# Exploring a minibinder against a PsbP C-terminal domain-containing protein

The target is a PsbP C-terminal domain-containing protein.

Target sequence: MTRAFPISMRALRVSALGFLIAGLASAAPLKLSNLPVTVEPNEKLLTLTPAGIRSAFPSAAGRPGAVFMTEDRKVSVALEWRAGKLAPNEVEKLVAQFPAVIRAQVPGVKALKADLVQLGGRSWAQFIFTTPGQGDDLRRELLMTSAGGRILVMTIAGNVRDYSRNEALIRNFAGNVRVN

Starting minibinder: MSKKLEKLDDLLYKIFKKITKKRVDEVFKKEGFKDGESVISKRPIRDLAEKFYYQIRIENKLFKK

Folding the sequences together gives this model.
């Protein structure tokens, strides 16, 4: 091995720079085939196969249309286009009414946020809360909007520690979900 | 996918729907939310509440050993 550092270092730097530039320009929107949704793919989010989704959600009645997970499998994002009707002007009613239902349904729930937010040019009802878990609390975020007059739900879940560690990735992904 | 597991989950889901309907009605009464203010206003809340309850059970399977 010769000490050809100048040449090897230059070639290595050029390759690294080219890779970084190409990587930054590679994100393209993905229209999901089974949901009225376009997402921005991210190499740090795993996409579950249909078989993986069926394994995790055996009942068709509760099965999301798409599921993404962090590489460590500690935080999940699920998208479901439900048959239930929701008009665009009713999304705000969810913000006002749903927290009382969450508190009644879930022992030990601690509500952190309930608000109307803008994501991808559309209003979403956002609910963030924690529930007791094994050692760590579980953090959940529900985002709900009207798509084609039906309920579209994005559910993000993980324990508080893992959610915090993945916050920027999750915010970026969720903020780029667009309704078709 | 096991048909026995799917049938059990379907039964549990039906039970959750029934419980959720009763719970939402109780919450609306307690909080003074007007029933029928919109034909749809209680329905989306029922739908989401039953999904949420079911989802918590499934998430426990995904995140526990």
């Amino acid at each position: 091995m010769t000490r050809a550092f100048p040449i090897s270092m230059r070639a290595l730097r050029v390759s690294a720079l080219g890779f970084l530039i190409a990587g930054l320009a590679s994100a393209a929107p993905l229209k999901l085939s089974n949901l009225p949704v376009t997402v921005e793919p991210n190499e740090k989010l795993l996409t579950l196969t249909p078989a993986g989704i069926r394994s995790a959600f055996p009942s068709a009645a509760g099965r999301p249309g798409a599921v993404f997970m962090t590489e460590d499998r500690k935080v999940s994002v699920a998208l479901e286009w439900r048959a239930g009707k929701l008009a665009p002007n009713e999304v705000e009613k969810l913000v006002a009414q749903f927290p009382a239902v969450i508190r009644a349904q879930v022992p030990g729930v601690k509500a952190l946020k309930a608000d109307l937010v803008q994501l991808g040019g559309r209003s979403w009802a956002q609910f963030i809360f924690t529930t007791p878990g094994q050692g760590d609390d579980l953090r959940r975020e529900l985002l709900m909007t009207s798509a084609g007059g039906r309920i579209l739900v994005m559910t993000i879940a993980g324990n508080v520690r893992d959610y915090s560690r993945n916050e920027a990735l999750i915010r970026n992904f969720a903020g780029n979900v667009r309704v078709n | 996918m096991s048909k026995k597991l799917e049938k059990l989950d379907d039964l549990l889901y039906k039970i959750f729907k029934k419980i959720t309907k009763k719970r939402v009605d109780e919450v609306f009464k307690k909080e003074g939310f007007k029933d029928g203010e919109s034909v749809i206003s209680k329905r989306p809340i029922r739908d989401l509440a039953e999904k949420f309850y079911y989802q918590i059970r499934i998430e426990n399977k995904l995140f526990k050993k």

Nothing here was measured at the bench: every structure and outcome is a computed prediction.

## 1. Val27 to Tyr and Glu31 to Ile

The first candidate changes binder Val27 to Tyr and Glu31 to Ile, and the predicted verdict is detrimental. In the starting design, both first-helix residues rest against the target's Ala100, and Val27 also meets target Val101. The candidate cannot be placed on the target with confidence. Tyrosine may be too bulky here, but the two substitutions cannot be judged separately.

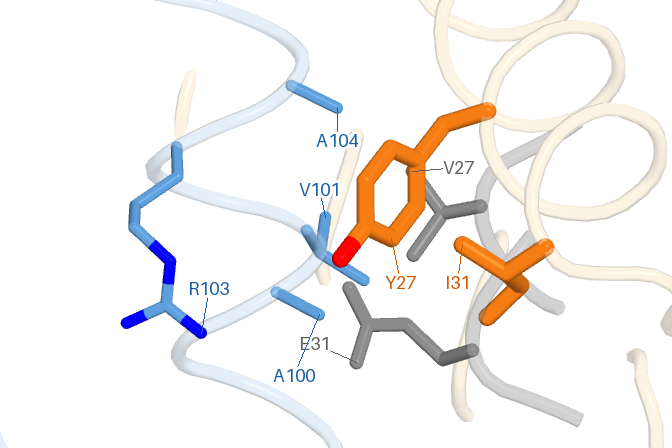
Binder Val27 to Tyr and Glu31 to Ile near target Ala100 and Val101, with old side chains in gray, new ones in orange and target residues in blue. Throughout, dashed lines are the polar contacts of just the one model drawn; a bond that most other predictions lack is treated as absent in the text.

## 2. Tyr53 to His

With binder Tyr53 changed to His, predicted binding improves greatly. Either ring, on the second helix, only grazes the target's Gln105, so local contacts do not explain the gain. Elsewhere, binder Tyr13 reaches target Ser59 and the binder's connecting loop gains contacts with target Gln97, while some with target Val101 and Gln105 disappear. This candidate becomes the parent sequence.

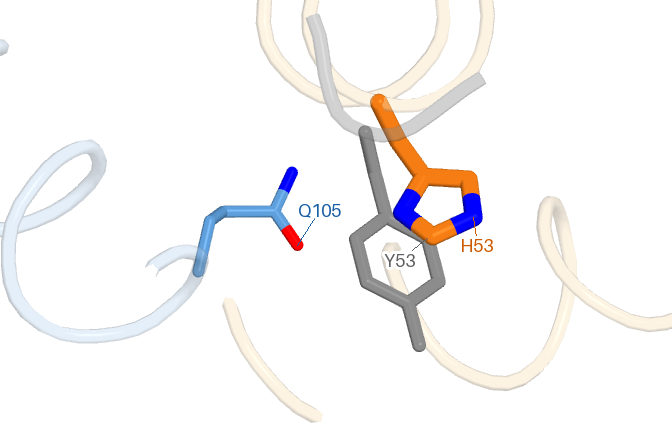
Binder Tyr53 to His beside target Gln105.

## 3. Asp47 to Ile

Under the substitution of binder Asp47 to Ile, computed affinity falls sharply. Asp47, on the second helix, lies against the target's Arg82 and Ile151 and forms a salt bridge with the arginine. Isoleucine has no charge to offer, which may be why this candidate finds no reliable binding position.

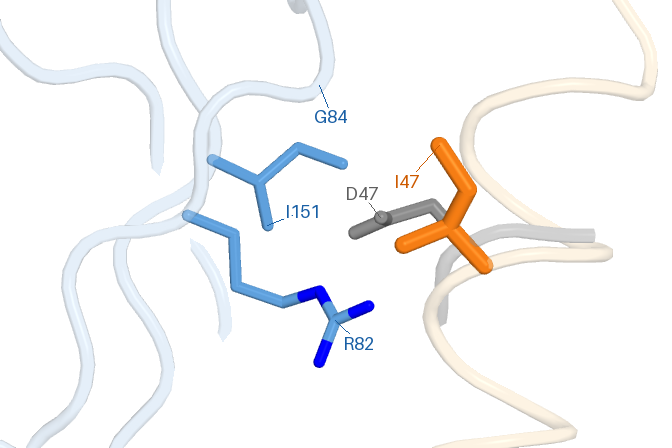
Binder Asp47 to Ile with target Arg82, Gly84 and Ile151.

## 4. Ala49 to Gly

The predicted effect of changing binder Ala49 to Gly is strongly negative. The alanine's backbone hydrogen-bonds to the target's Gln105, whereas the candidate has no dependable bound structure. Glycine could make the same bond, so a likelier cause is that its flexibility weakens the second helix.

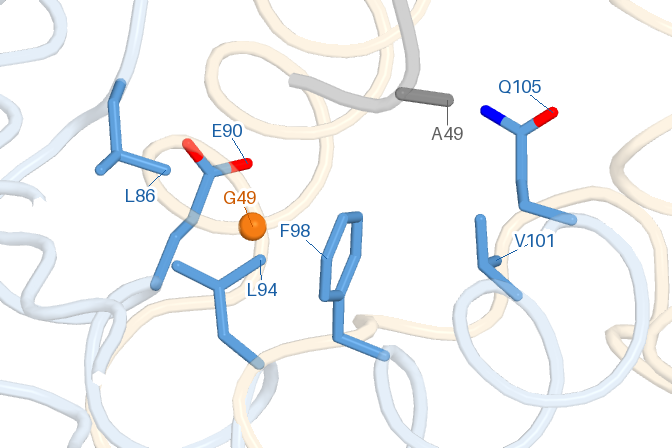
Binder Ala49 to Gly, with the variant laid onto the earlier design's pose near target Phe98, Val101 and Gln105.

## 5. Val39 to Gly

Following the change of binder Val39 to Gly, the design is expected to bind far less tightly. Val39 sits in the connecting loop, against the target's Gln97, while glycine only brushes target Lys93. Binder Tyr13 also loses target Ser59 and Gly62, and binder Arg23 loses its hydrogen bond to target Gln105. A few new contacts appear, but in this parent sequence the looser loop seems to unsettle the first helix.

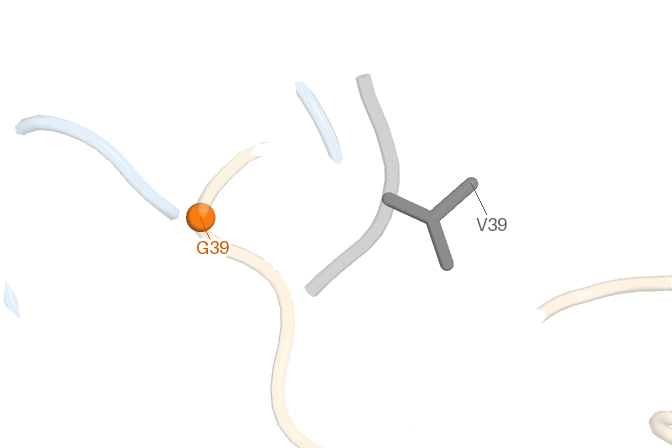
Binder Val39 to Gly, with the old binder laid onto the new pose and no target residue close enough to draw.

## 6. Lys65 to Leu

For binder Lys65 to Leu, the predicted verdict is highly detrimental. The C-terminal lysine has no consistent partner on the target, and leucine makes only glancing contact with target Leu138 and Asn159. These contacts offer no explanation for so large a drop.

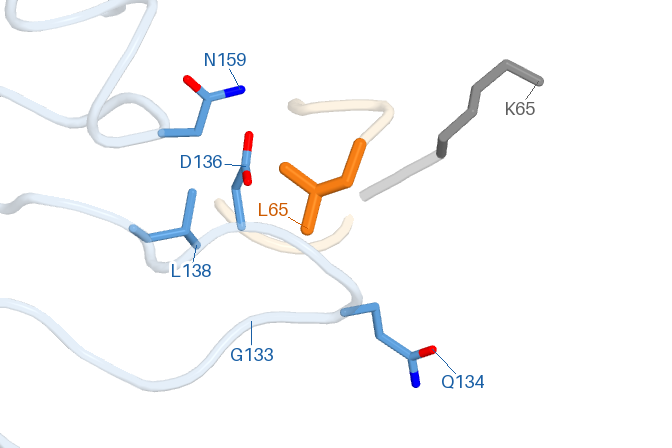
Binder Lys65 to Leu, with the old binder laid onto the new pose near target Gln134, Leu138 and Asn159.

## 7. Pro44 to Ser

As for binder Pro44 to Ser, predicted binding is essentially unaffected. Early in the second helix, the proline skims the target's Lys85, Leu86 and Ile151. Serine adds a hydrogen bond to the backbone of target Lys85, while binder Asp47 trades target Ile151 for Gly84. The changes may simply balance out, and the parent sequence keeps its proline.

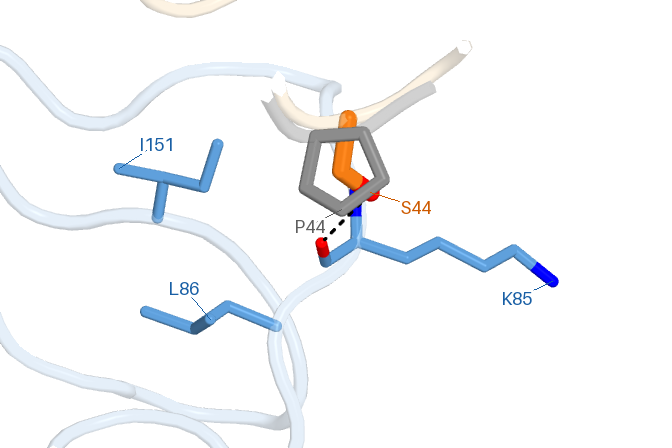
Binder Pro44 to Ser beside target Lys85, Leu86 and Ile151.

## 8. Lys51 to Gln and Tyr54 to Phe

Under binder Lys51 to Gln and Tyr54 to Phe together, modelled affinity drops steeply. On the second helix, Lys51 forms a salt bridge with the target's Glu80 and a hydrogen bond to the backbone of target Gly62. Glutamine keeps only the packing against target Arg82.

Binder Tyr54 lies on target Phe57, Ser59 and Gly62 and hydrogen-bonds to the Ser59 backbone. Phenylalanine, lacking the hydroxyl, retains only Gly62. Both substitutions remove polar links, so either or both could be responsible.

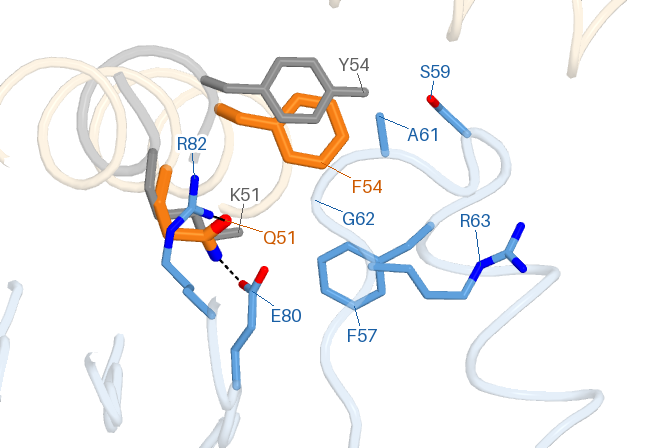
Binder Lys51 to Gln and Tyr54 to Phe among target Phe57, Ser59, Gly62, Glu80 and Arg82.

## 9. Val39 to Gly and Phe52 to Leu

The computed effect of combining binder Val39 to Gly with Phe52 to Leu is positive. Phe52 points from the second helix into a largely hydrophobic patch of the target: Ile102, Gln105, Val106, Phe129 and Leu142. The smaller leucine gives up Gln105 and Phe129 and picks up target Phe98. Binder Gly39 makes little contact, but the backbone of nearby Ser41 gains a hydrogen bond to target Glu90.

Since Val39 to Gly alone fared badly in the same parent sequence, leucine appears to make the difference, perhaps by seating the helix better. It is never tried without the glycine, so the two may depend on each other. Both pass into the new parent sequence.

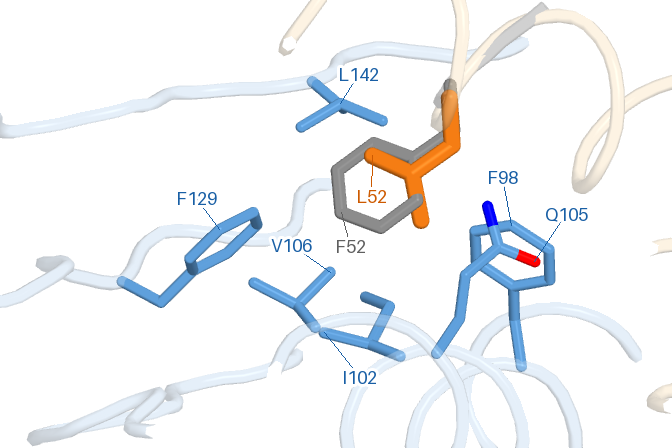
Binder Phe52 to Leu among target Phe98, Ile102, Val106, Phe129 and Leu142.

## 10. Leu48 to Met and Ile56 to Leu

After binder Leu48 to Met and Ile56 to Leu, the design is predicted to hold the target much less tightly. Leu48 nestles among the target's Leu94, Phe98, Met144 and Ile151, and the longer methionine exchanges Leu94 for Val153. Two helical turns along, binder Leu56 keeps target Val106 and Arg140 but loses Phe129. Binder Asp9 also loses hydrogen bonds to target Ser59. This candidate alone cannot show which substitution matters.

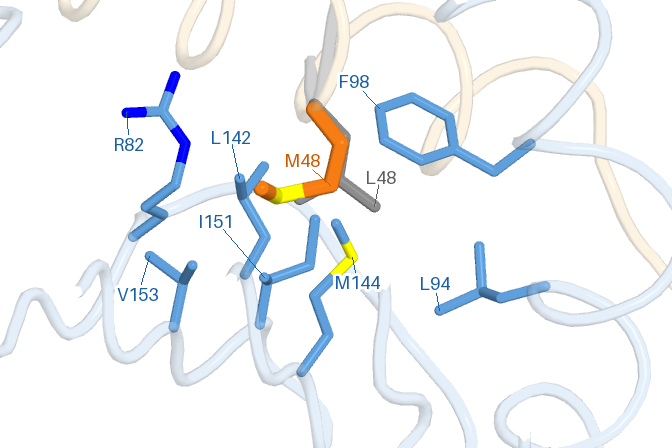
Binder Leu48 to Met among target Leu94, Phe98, Met144, Ile151 and Val153.

## 11. Ile56 to Leu

Taken alone, binder Ile56 to Leu is predicted to be highly detrimental. Contact with the target's Phe129 vanishes again, as do hydrogen bonds from binder Asp9 to target Ser59. The two side chains are the same size, but isoleucine branches closer to the backbone, which suggests that shape matters here. This substitution is enough to account for the previous result, leaving the effect of methionine at binder position 48 unknown.

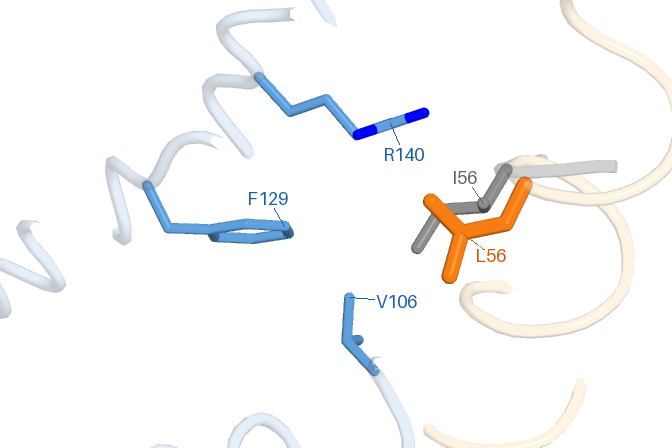
Binder Ile56 to Leu with target Val106, Phe129 and Arg140.

## 12. Asp10 to Asn

When binder Asp10 becomes Asn, predicted binding is about the same. This first-helix residue hydrogen-bonds to the target's Ser59 through its backbone, and asparagine does likewise. The negative charge appears dispensable, though the parent sequence retains it.

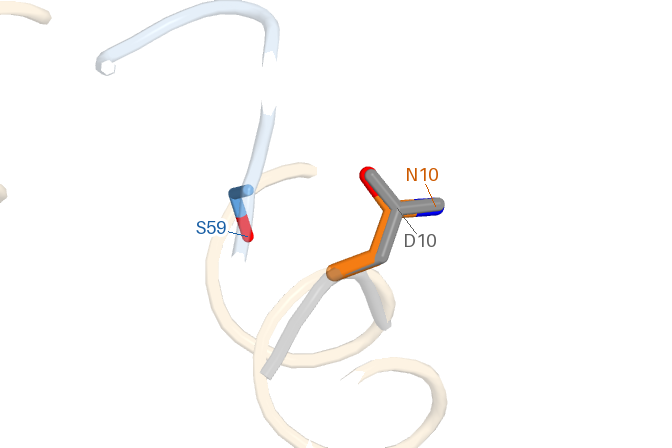
Binder Asp10 to Asn beside target Ser59.

## 13. Glu37 to Pro

Under binder Glu37 to Pro, computed affinity hardly moves. The glutamate, in the connecting loop, has no lasting contact with the target, and proline just brushes target Lys93. Far away, binder Lys64 gains contacts with target Pro132 and Leu138, without apparent benefit. The loop seems to tolerate a rigid residue here, but the substitution is not kept.

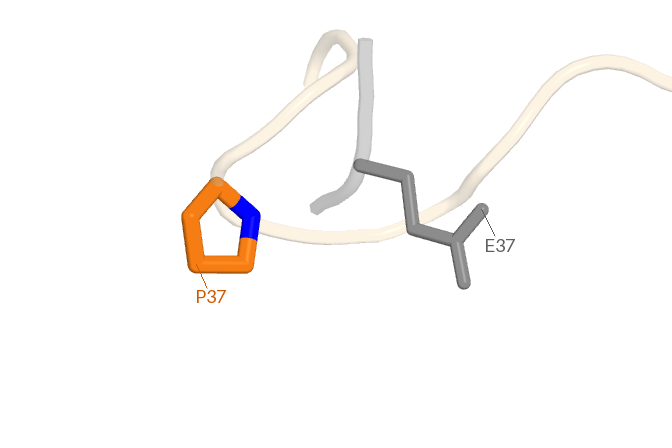
Binder Glu37 to Pro, with the old binder laid onto the new pose and no target residue near enough to show.

## 14. Asp10 to Phe and Ala49 to Ser

The modelled effect of binder Asp10 to Phe with Ala49 to Ser is negative. Ser49 keeps the backbone hydrogen bond to the target's Gln105 and adds another through its side chain. Phe10, however, loses touch with the target, and neighboring binder Asp9 loses contacts with target Pro58 and Ser59. The bulky ring may dislodge this end of the first helix, or serine may support the second helix less well than alanine. Neither is tried alone.

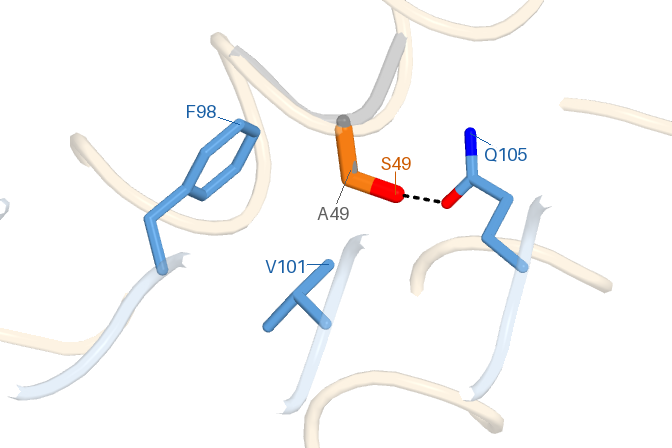
Binder Ala49 to Ser near target Phe98, Val101 and Gln105.

## 15. Asp47 to Ile and Ile56 to Leu

Following binder Asp47 to Ile and Ile56 to Leu, much weaker binding is expected. Ile47 still lies against the target's Arg82 and Ile151, but the salt bridge is gone. Binder Leu56 loses both target Val106 and Phe129, keeping only Arg140. Each substitution has already been unfavorable alone, and new hydrogen bonds from the first helix to target Gln105 do not rescue the pair.

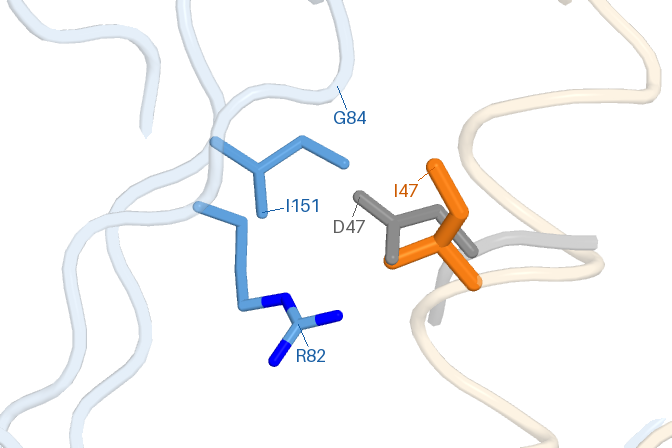
Binder Asp47 to Ile beside target Arg82, Gly84 and Ile151.

## 16. Asp10 to Glu and Ile40 to Leu

For binder Asp10 to Glu with Ile40 to Leu, the predicted verdict is inconsequential. Glu10 preserves the backbone hydrogen bond to the target's Ser59 and adds some packing against it. In the loop, binder Leu40 meets the same target residues as isoleucine: Glu90, Lys93, Leu94 and Gln97. With the contacts so little changed, a tie makes sense, and the parent sequence stands.

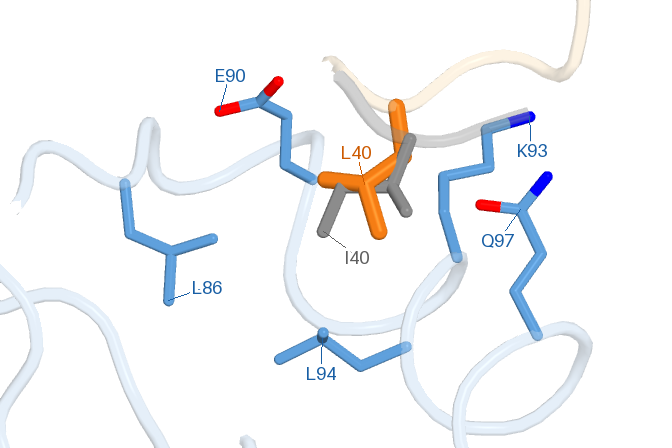
Binder Ile40 to Leu with target Glu90, Lys93, Leu94 and Gln97.

## The final design

The best design is candidate 9, which carries Tyr53 to His, Val39 to Gly and Phe52 to Leu. It is predicted to bind far better than the starting design, and its interface is modelled with confidence.

Final minibinder: MSKKLEKLDDLLYKIFKKITKKRVDEVFKKEGFKDGESGISKRPIRDLAEKLHYQIRIENKLFKK

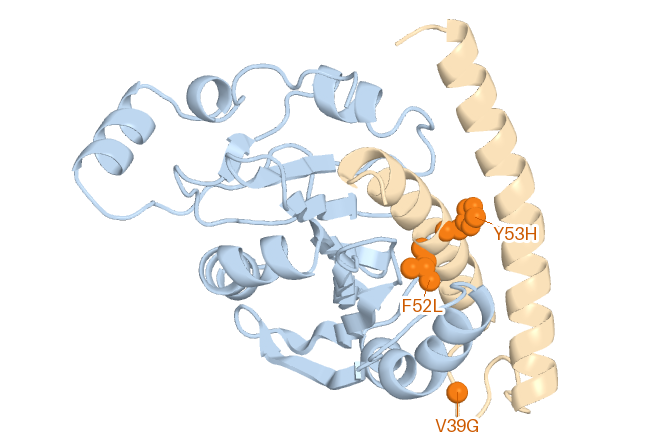
The whole final complex, with the target in pale blue, the binder in pale orange and the side chains that differ from the start as orange spheres.

## What this target wants from a binder

The predictions favor a second helix with well-fitted aliphatic side chains. Binder Leu48 and Leu52 cover the hydrophobic surface around target Phe98, while binder Ile56 reaches target Val106 and Phe129. Leucine at 52 is supported only alongside Gly39. Histidine is preferred to tyrosine at binder position 53, for reasons the contacts leave unclear.

Around this core, the favored design matches charges: binder Asp47 with target Arg82, binder Lys51 with target Glu80, and binder Glu59 with target Arg140. Binder Tyr54, Asp9 and Tyr13 hold the target loop around Ser59, and binder Phe63 covers a patch around target Ala157. Of these, only Asp47 is tested alone. There appears to be more freedom for Asn or Glu at binder position 10, Pro at 37, Leu at 40 and Ser at 44.

In the binder, the predictions argue against Ile47, Gly49, Leu56, Leu65, and Gly39 while Phe52 remains. They also disfavor three pairs whose members are never separated: Tyr27 with Ile31, Gln51 with Phe54, and Phe10 with Ser49.